The starting design was an antibody Fv set against a DUF732 domain-containing protein from Mycobacteriaceae, with its heavy chain (HC) and light chain (LC) spanning a surface of helices and loops.

Target sequence: MAGFALGSAATAHAQTDDERFVNAVDTLGIETAATAEELPAVGHHVCDMLTAGLVGNPNPVPAVRGVVTTLAGNGMSKEQAVGLMRASSAVYCPQFARFMGR

Starting design: VH: EVQLVESGGGLVQPGGSLRLSCAASGFNFIFVSFHWVRQAPGKGLEWVASIFVGDGSTYYADSVKGRFTISADTSKNTAYLQMNSLRAEDTAVYYCARLPNFKSPKNYNDYWGQGTLVTVSS VL: DIQMTQSPSSLSASVGDRVTITCRASQSIGNRLAWYQQKPGKAPKLLIYSASSLASGVPSRFSGSRSGTDFTLTISSLQPEDFATYYCQQRYRSAHTFGQGTKVEIK

This is the structural model for those sequences.
Amino acid sequence: MAGFALGSAATAHAQTDDERFVNAVDTLGIETAATAEELPAVGHHVCDMLTAGLVGNPNPVPAVRGVVTTLAGNGMSKEQAVGLMRASSAVYCPQFARFMGR
Amino acid sequence: EVQLVESGGGLVQPGGSLRLSCAASGFNFIFVSFHWVRQAPGKGLEWVASIFVGDGSTYYADSVKGRFTISADTSKNTAYLQMNSLRAEDTAVYYCARLPNFKSPKNYNDYWGQGTLVTVSS
Amino acid sequence: DIQMTQSPSSLSASVGDRVTITCRASQSIGNRLAWYQQKPGKAPKLLIYSASSLASGVPSRFSGSRSGTDFTLTISSLQPEDFATYYCQQRYRSAHTFGQGTKVEIK
């Protein structure tokens, strides 16, 4: 009789990665015109830049600095760029999150 | 200064095709979206299509899916709207808009072209 | 698609009046709402983004607010140049739906 209630309970739990990212960007006060559907693509693009710069490189500093510089060139502050890079890595490429503490 | 210029509008018969262009000049942002918004005579604004330049993702209003295709050429800083199988209800002024996805609060604006008229009539 | 129900469809007001226009979203959109002004024969002009943030160069008599899925554009003291049609637009989903518009006429 109530087998579908278990399915309903399963749908009232964890956020998707995209929802987590949108909430993280909002919580950090990063001002954006990007929609909730567009913003995840920005996060993935940040991860693509980190992947290109970090994979196979023993020194992470130039890649991390390069990503921040690229993001800052898109009209955000350096602080916003660091925040966006940290949010992107935390949600979409957590293998790089340990390089974001600087 | 960012400027947007639409072109390619005109008179076309139902079932015909037109290609609109939106040439942008000024800033070159990798995290921008181009949008097409139309306004039928005496009517309100209707979103038509968007492309996110970062990964090329495209989005369409249900009224145009399968008939219209948005694209961008980043080397020319230009967006396009290919309109096929045109109907009388597609008659409108078509605006393009370019929105940066990130901006400081003090300098946040979007940019709109002047519009180009598309008339679909027998 | 997210429906944006805008009201009123038109209004008449005198210079100096406080004018309020409302928009209701059919679902939660957070603060991802913009307000536009459009004058005849012109492209829309952004007034408010993120529900309450003033776009560059927009006079401070314009303001926006949110309560849940209800959004309000306020003109604190209407000026003759504010005669226009106003639209809300949700920016939460890529189907960037607009409200139906509110025509503001000066008495």
């Amino acid at each position: 009789m109530a087998g579908f209630a278990l399915g309903s309970a399963a749908t009232a739990h964890a956020q998707t990665d995209d929802e987590r990212f949108v909430n993280a960007v909002d919580t950090l006060g990063i001002e954006t015109a990007a929609t909730a559907e567009e913003l995840p693509a920005v996060g993935h693009h940040v991860c693509d830049m980190l992947t290109a710069g970090l994979v196979g490189n023993p020194n992470p500093v130039p890649a991390v600095r390069g990503v921040v510089t690229t993001l800052a060139g898109n009209g955000m502050s350096k602080e916003q760029a660091v925040g966006l890079m940290r949010a992107s890595s935390a949600v979409y490429c957590p293998q790089f999150a340990r390089f974001m503490g600087r | 200064e960012v400027q947007l210029v639409e072109s390619g509008g005109g008179l076309v018969q139902p079932g015909g095709s037109l290609r609109l262009s939106c040439a942008a000049s000024g800033f070159n942002f990798i995290f921008v979206s181009f949008h097409w918004v139309r306004q039928a005579p005496g009517k309100g604004l209707e979103w038509v299509a968007s492309i996110f330049v970062g990964d090329g993702s495209t989005y369409y209003a249900d009224s145009v899916k399968g008939r219209f295709t948005i694209s961008a050429d980043t080397s020319k800083n230009t967006a396009y709207l290919q309109m096929n199988s045109l109907r009388a209800e597609d008659t409108a002024v078509y605006y393009c808009a370019r929105l940066p996805n990130f901006k400081s609060p003090k300098n946040y604006n979007d940019y709109w072209g002047q519009g180009t008229l598309v008339t679909v009539s027998s | 698609d997210i429906q944006m129900t805008q009201s009123p469809s038109s209004l008449s007001a005198s210079v100096g009046d406080r004018v309020t226009i409302t928009c209701r979203a059919s679902q939660s959109i957070g603060n991802r709402l913009a307000w536009y002004q459009q004058k005849p024969g012109k492209a829309p002009k952004l007034l408010i983004y993120s529900a309450s943030s003033l776009a560059s160069g927009v006079p401070s008599r314009f303001s926006g607010s949110r309560s849940g899925t209800d959004f309000t554009l306020t003109i604190s003291s209407l000026q003759p140049e504010d005669f226009a049609t106003y639209y809300c637009q949700q920016r939460y989903r890529s189907a960037h739906t607009f409200g139906q518009g509110t025509k503001v006429e000066i008495k």

Numbering is sequential along each chain, and residues without an HC or LC prefix belong to the target. HC F31, HC F52 and HC F102 gathered around a largely hydrophobic patch containing V42, while HC N101 and LC Y92 formed backbone hydrogen bonds with the loop from T32 to A36. Salt bridges joined LC R32 to D26 and LC R93 to E37. All structures and binding changes described here were computational predictions rather than observations. Each variant was compared with the parent sequence, the best design at that point.

HC F29Y, in CDR-H1, rendered the antibody a tighter predicted binder and was carried forward. Phenylalanine had rested against N74, whereas tyrosine reached G73 as well, and HC I30 gained packing against N74. Broader coverage of this helix end may have helped.

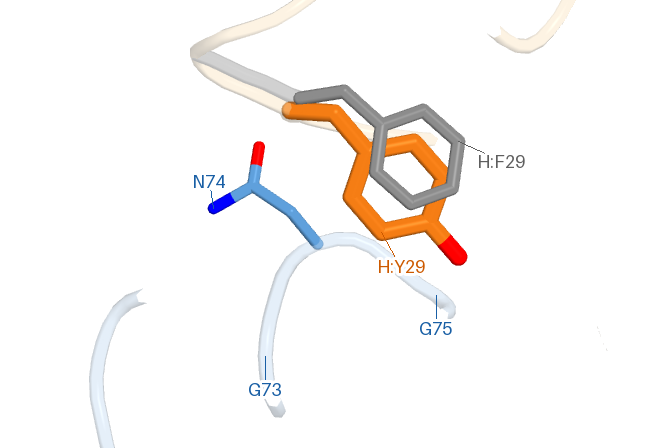
HC F29Y beside G73, N74 and G75, with the old side chain in gray, the new one in orange and target residues in blue. Throughout, dashed lines are the polar contacts of just the one model drawn; some don't hold up in repeat predictions, and the text doesn't count them.

When HC Y108W was introduced into CDR-H3, predicted binding held roughly steady. Tyrosine had only grazed A33, and the larger tryptophan lay against E31 and T32. The added contact brought no clear benefit, so the parent sequence was kept.

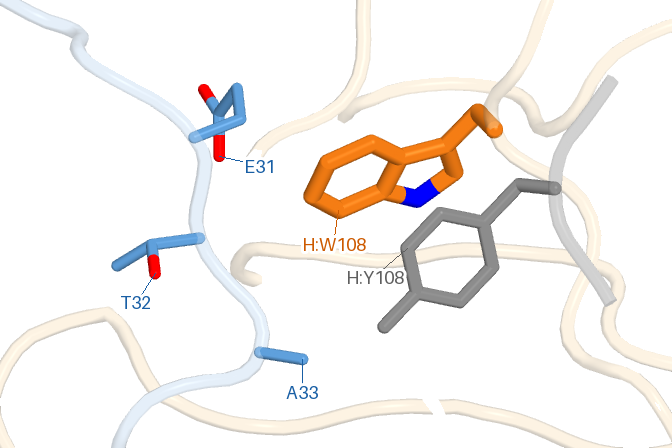
HC Y108W with E31, T32 and A33.

According to the model, HC N101M with LC R93L left the interface about as strong, and neither was retained. In CDR-H3, methionine kept the backbone bonds to T32 and A33, lost that to A34 and added packing against E38. In CDR-L3, leucine still touched E37 but could not form the salt bridge. HC I30 also lost its packing against N74. These changes may have been minor or may have offset one another.

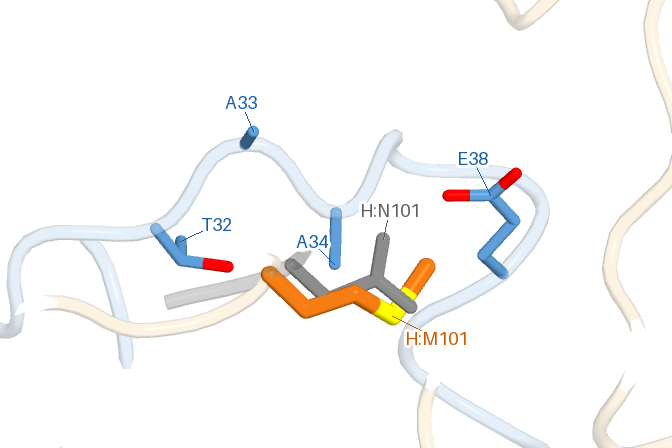
HC N101M with T32, A33, A34 and E38.

Computed affinity following HC F31Y and HC L99I turned out higher, and both entered the parent sequence. The CDR-H1 tyrosine preserved the ring's contacts with V42, H45, L71 and N74 and added a hydrogen bond to H45. The CDR-H3 isoleucine brushed A33, where leucine had made no lasting contact. A hydroxyl plausibly suited a hydrophobic site edged by histidine, although the two edits were not tested separately.

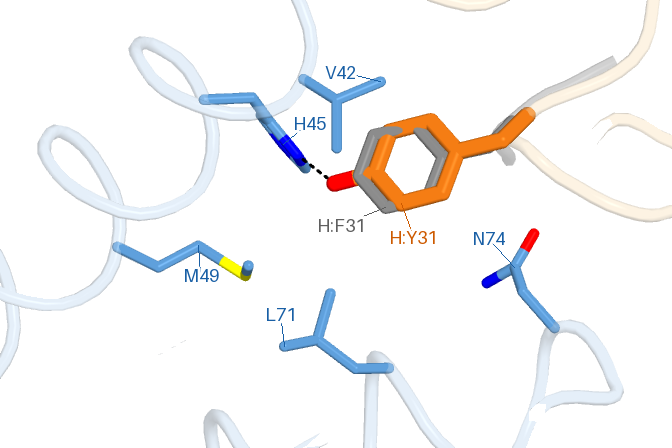
HC F31Y among V42, H45, M49, L71 and N74.

Taken together, HC S33H and HC Y59H appeared to disfavor binding in the model and were dropped. In CDR-H1, histidine replaced serine's hydrogen bond to E38 with packing, while the CDR-H2 histidine skimmed E37 and E38 as tyrosine had. LC H96 gained a bond to E38, but HC F52 lost contact with E38, HC D55 with A41, and LC S94 its bond to T35. Extra bulk beside E38 may have unsettled these neighbors.

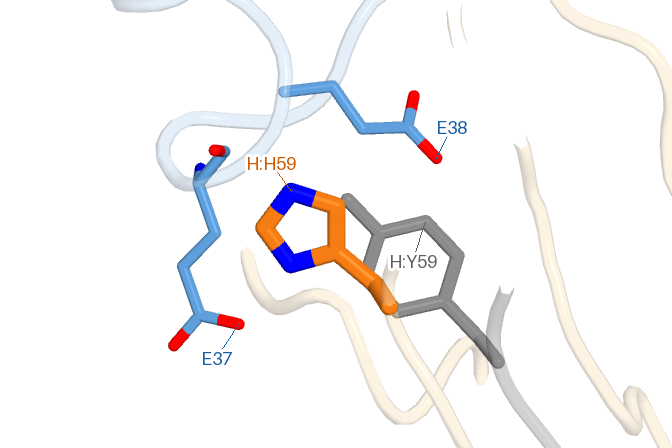
HC Y59H with E37 and E38.

The predicted affinity of the variant combining HC I99L and HC F102G decreased sharply, and it was discarded. The restored leucine lay against A33. The CDR-H3 phenylalanine had contacted target I30, T32, L39, V42, M76 and L84, whereas glycine offered only a backbone bond to E31. HC Y31 also lost its hold on N74. Emptying a hydrophobic pocket was a plausible explanation, though neither edit was isolated.

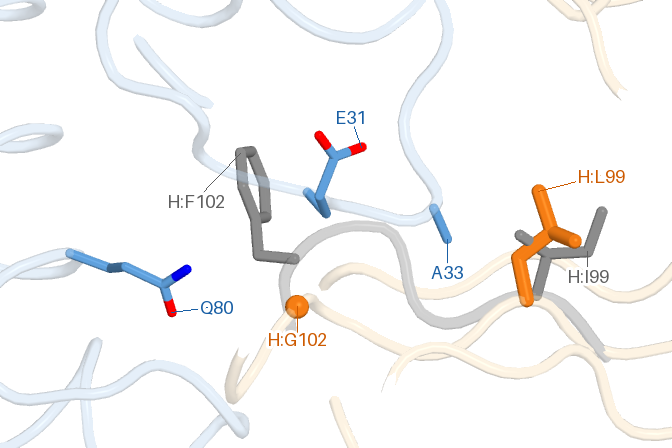
HC F102G and HC I99L with E31, A33 and Q80, the old binder superimposed on the new pose.

HC P105D, in CDR-H3, made modelled binding neither appreciably tighter nor looser and was not kept. Proline's contact with E31 gave way to an aspartate contact with S77. HC K103 gained a salt bridge to E31 while HC F52 lost contact with V42, suggesting an even exchange.

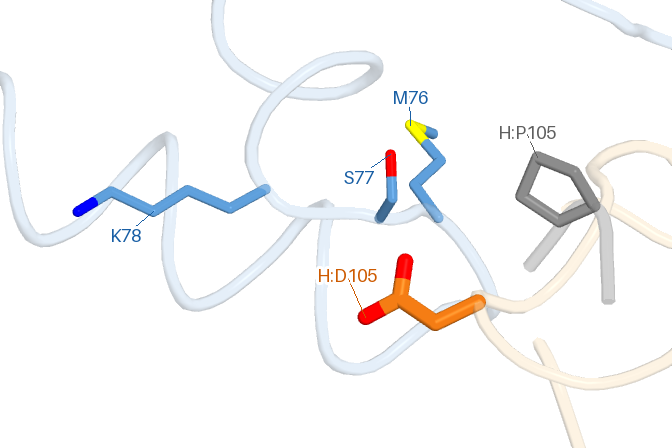
HC P105D with M76, S77 and K78, the old binder superimposed on the new pose.

When LC Y92S was introduced into CDR-L3, predicted binding declined, so tyrosine stayed. Serine preserved the backbone hydrogen bond with A36 but lost the packing against it. The ring therefore seemed to contribute by covering this small nonpolar residue.

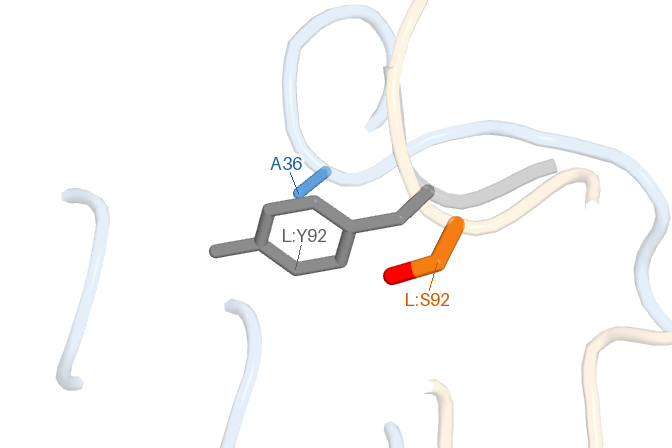
LC Y92S beside A36.

The model indicated that HC Y29L left the strength of the interface essentially intact, and the parent sequence stood. Both side chains rested against N74 in this comparison. An aromatic ring thus seemed unnecessary, and the contacts did not explain why leucine matched tyrosine when phenylalanine had not.

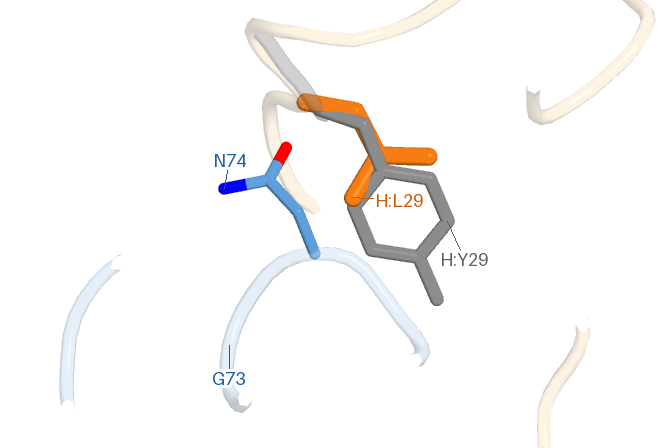
HC Y29L with G73 and N74.

Predicted affinity following HC Y31W and LC R93P turned out far lower, and both were rejected. Tyrosine had fitted among V42, H45, L71 and N74, and arginine had lain against E37, but the variant could not be placed reliably on the target. Tryptophan may have been too large, or proline may have distorted CDR-L3; without dependable contacts, the cause remained open.

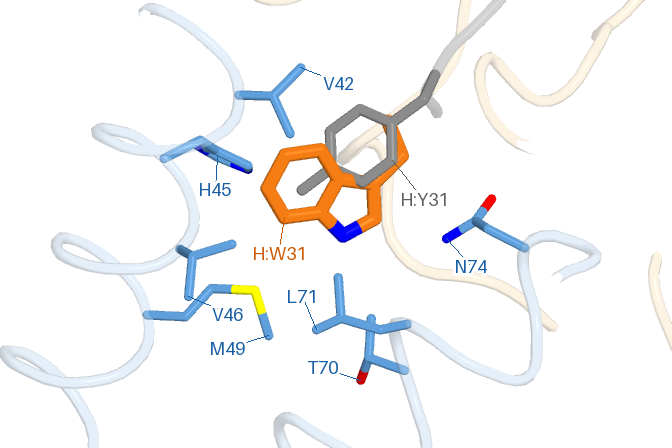
HC Y31W with surrounding target residues, including V42, H45, L71 and N74.

Taken on its own, HC G54L appeared to favor predicted binding strongly, and it joined the parent sequence. Glycine had made no stable contact from CDR-H2, whereas leucine reached A41, V42 and H45. Covering this helical face with a nonpolar side chain apparently outweighed the loss of the HC Y31 backbone bond to N74, the HC S33 bond to E38 and the HC D55 contact with A41.

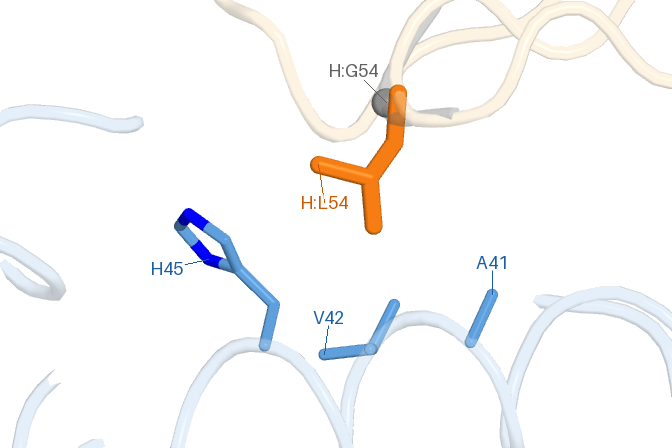
HC G54L with A41, V42 and H45.

The LC S94R variant's computed affinity was roughly maintained, and serine was kept. This CDR-L3 residue had hydrogen-bonded to T35 and E37. Arginine retained only the backbone bond to E37, but lay along E37 and E38 and formed a salt bridge with the latter, while HC F52 lost contact with A41. The new charge pair may merely have repaid these losses.

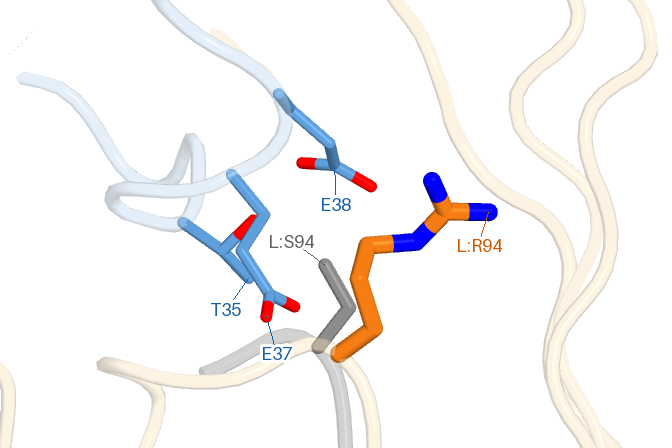
LC S94R with T35, E37 and E38.

HC F52L with HC F102L rendered the antibody a weaker predicted binder, and the pair was set aside. The CDR-H2 leucine kept contact with E38 but lost A41 and V42. The CDR-H3 leucine kept M76 and gained N74, but lost T32, V42 and L84. Hydrophobicity without the reach of the rings seemed insufficient, although the cost could not be divided between them.

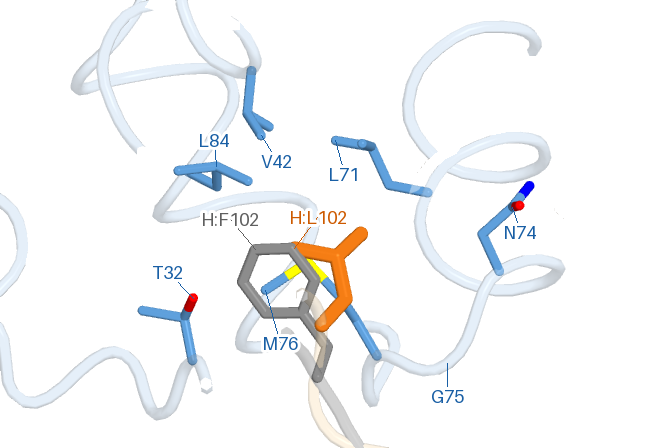
HC F102L with nearby target residues, including T32, V42, N74, M76 and L84.

When HC F52N was introduced alone, modelled binding declined, and phenylalanine was retained. Like leucine, asparagine touched E38 but no longer A41 or V42, and HC N101 also lost its hydrogen bond to E38. Both replacements suggested that a large ring was better able to span this part of the helix.

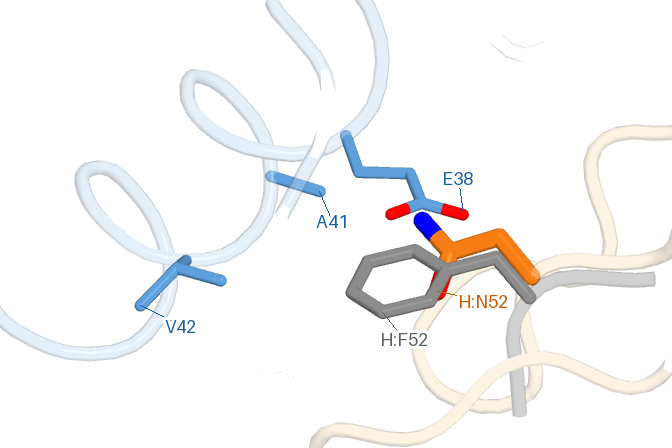
HC F52N with E38, A41 and V42.

The model found that HC Y108W, now made in the updated parent sequence, left interface strength about the same, and it was not adopted. Contact again shifted from A33 to E31 and T32, suggesting that either aromatic residue could serve along this loop.

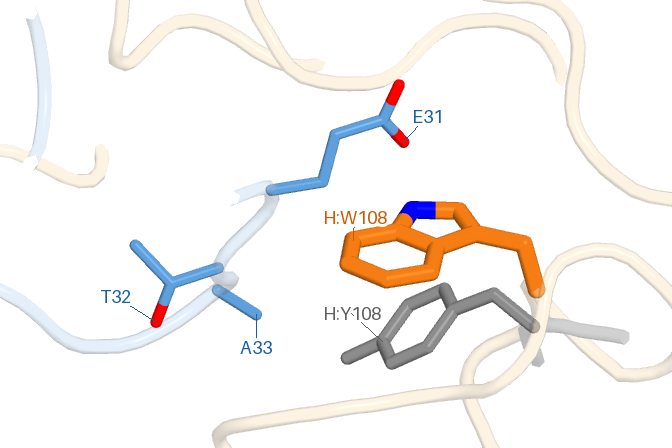
HC Y108W alongside E31, T32 and A33.

Expected affinity following HC K103Q, in CDR-H3, turned out essentially unchanged, and lysine remained. Its backbone hydrogen bond with G75 gave way to glancing glutamine contacts with E31 and G75. HC Y108 gained a bond to the A33 backbone, which may have compensated.

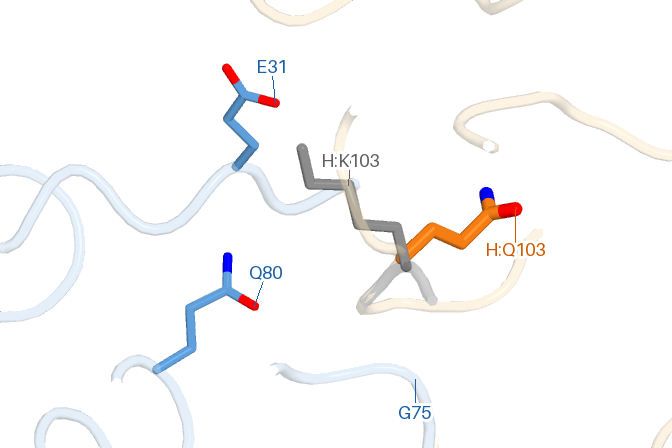
HC K103Q with E31, G75 and Q80.

The best design overall carried HC F29Y, HC F31Y, HC G54L and HC L99I, with the LC unchanged. Its interface was modelled with confidence, and it was predicted to bind far better than the starting design.

Final design: VH: EVQLVESGGGLVQPGGSLRLSCAASGFNYIYVSFHWVRQAPGKGLEWVASIFVLDGSTYYADSVKGRFTISADTSKNTAYLQMNSLRAEDTAVYYCARIPNFKSPKNYNDYWGQGTLVTVSS VL: DIQMTQSPSSLSASVGDRVTITCRASQSIGNRLAWYQQKPGKAPKLLIYSASSLASGVPSRFSGSRSGTDFTLTISSLQPEDFATYYCQQRYRSAHTFGQGTKVEIK

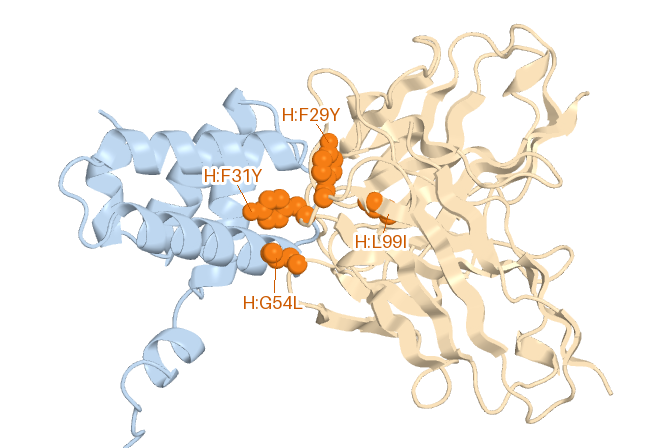
The whole final complex, with the target in pale blue, the binder in pale orange and side chains that differ from the start as orange spheres.

For this target, the predictions favored thorough coverage of the hydrophobic surface around V42: leucine at HC 54 and phenylalanine at HC 52 over A41 and V42 and, on the evidence of paired edits, tyrosine at HC 31 beside H45 and phenylalanine at HC 102 toward M76 and L84. They also favored tyrosine at LC 92 over A36, and tyrosine or leucine at HC 29 against N74. Added salt bridges to E31 or E38 brought no clear predicted gain. The predictions argued against smaller side chains at HC 52, HC 54 and LC 92 and, less certainly because the edits came in pairs, against shrinking HC 102 or placing tryptophan at HC 31, proline at LC 93, or histidines at HC 33 and HC 59.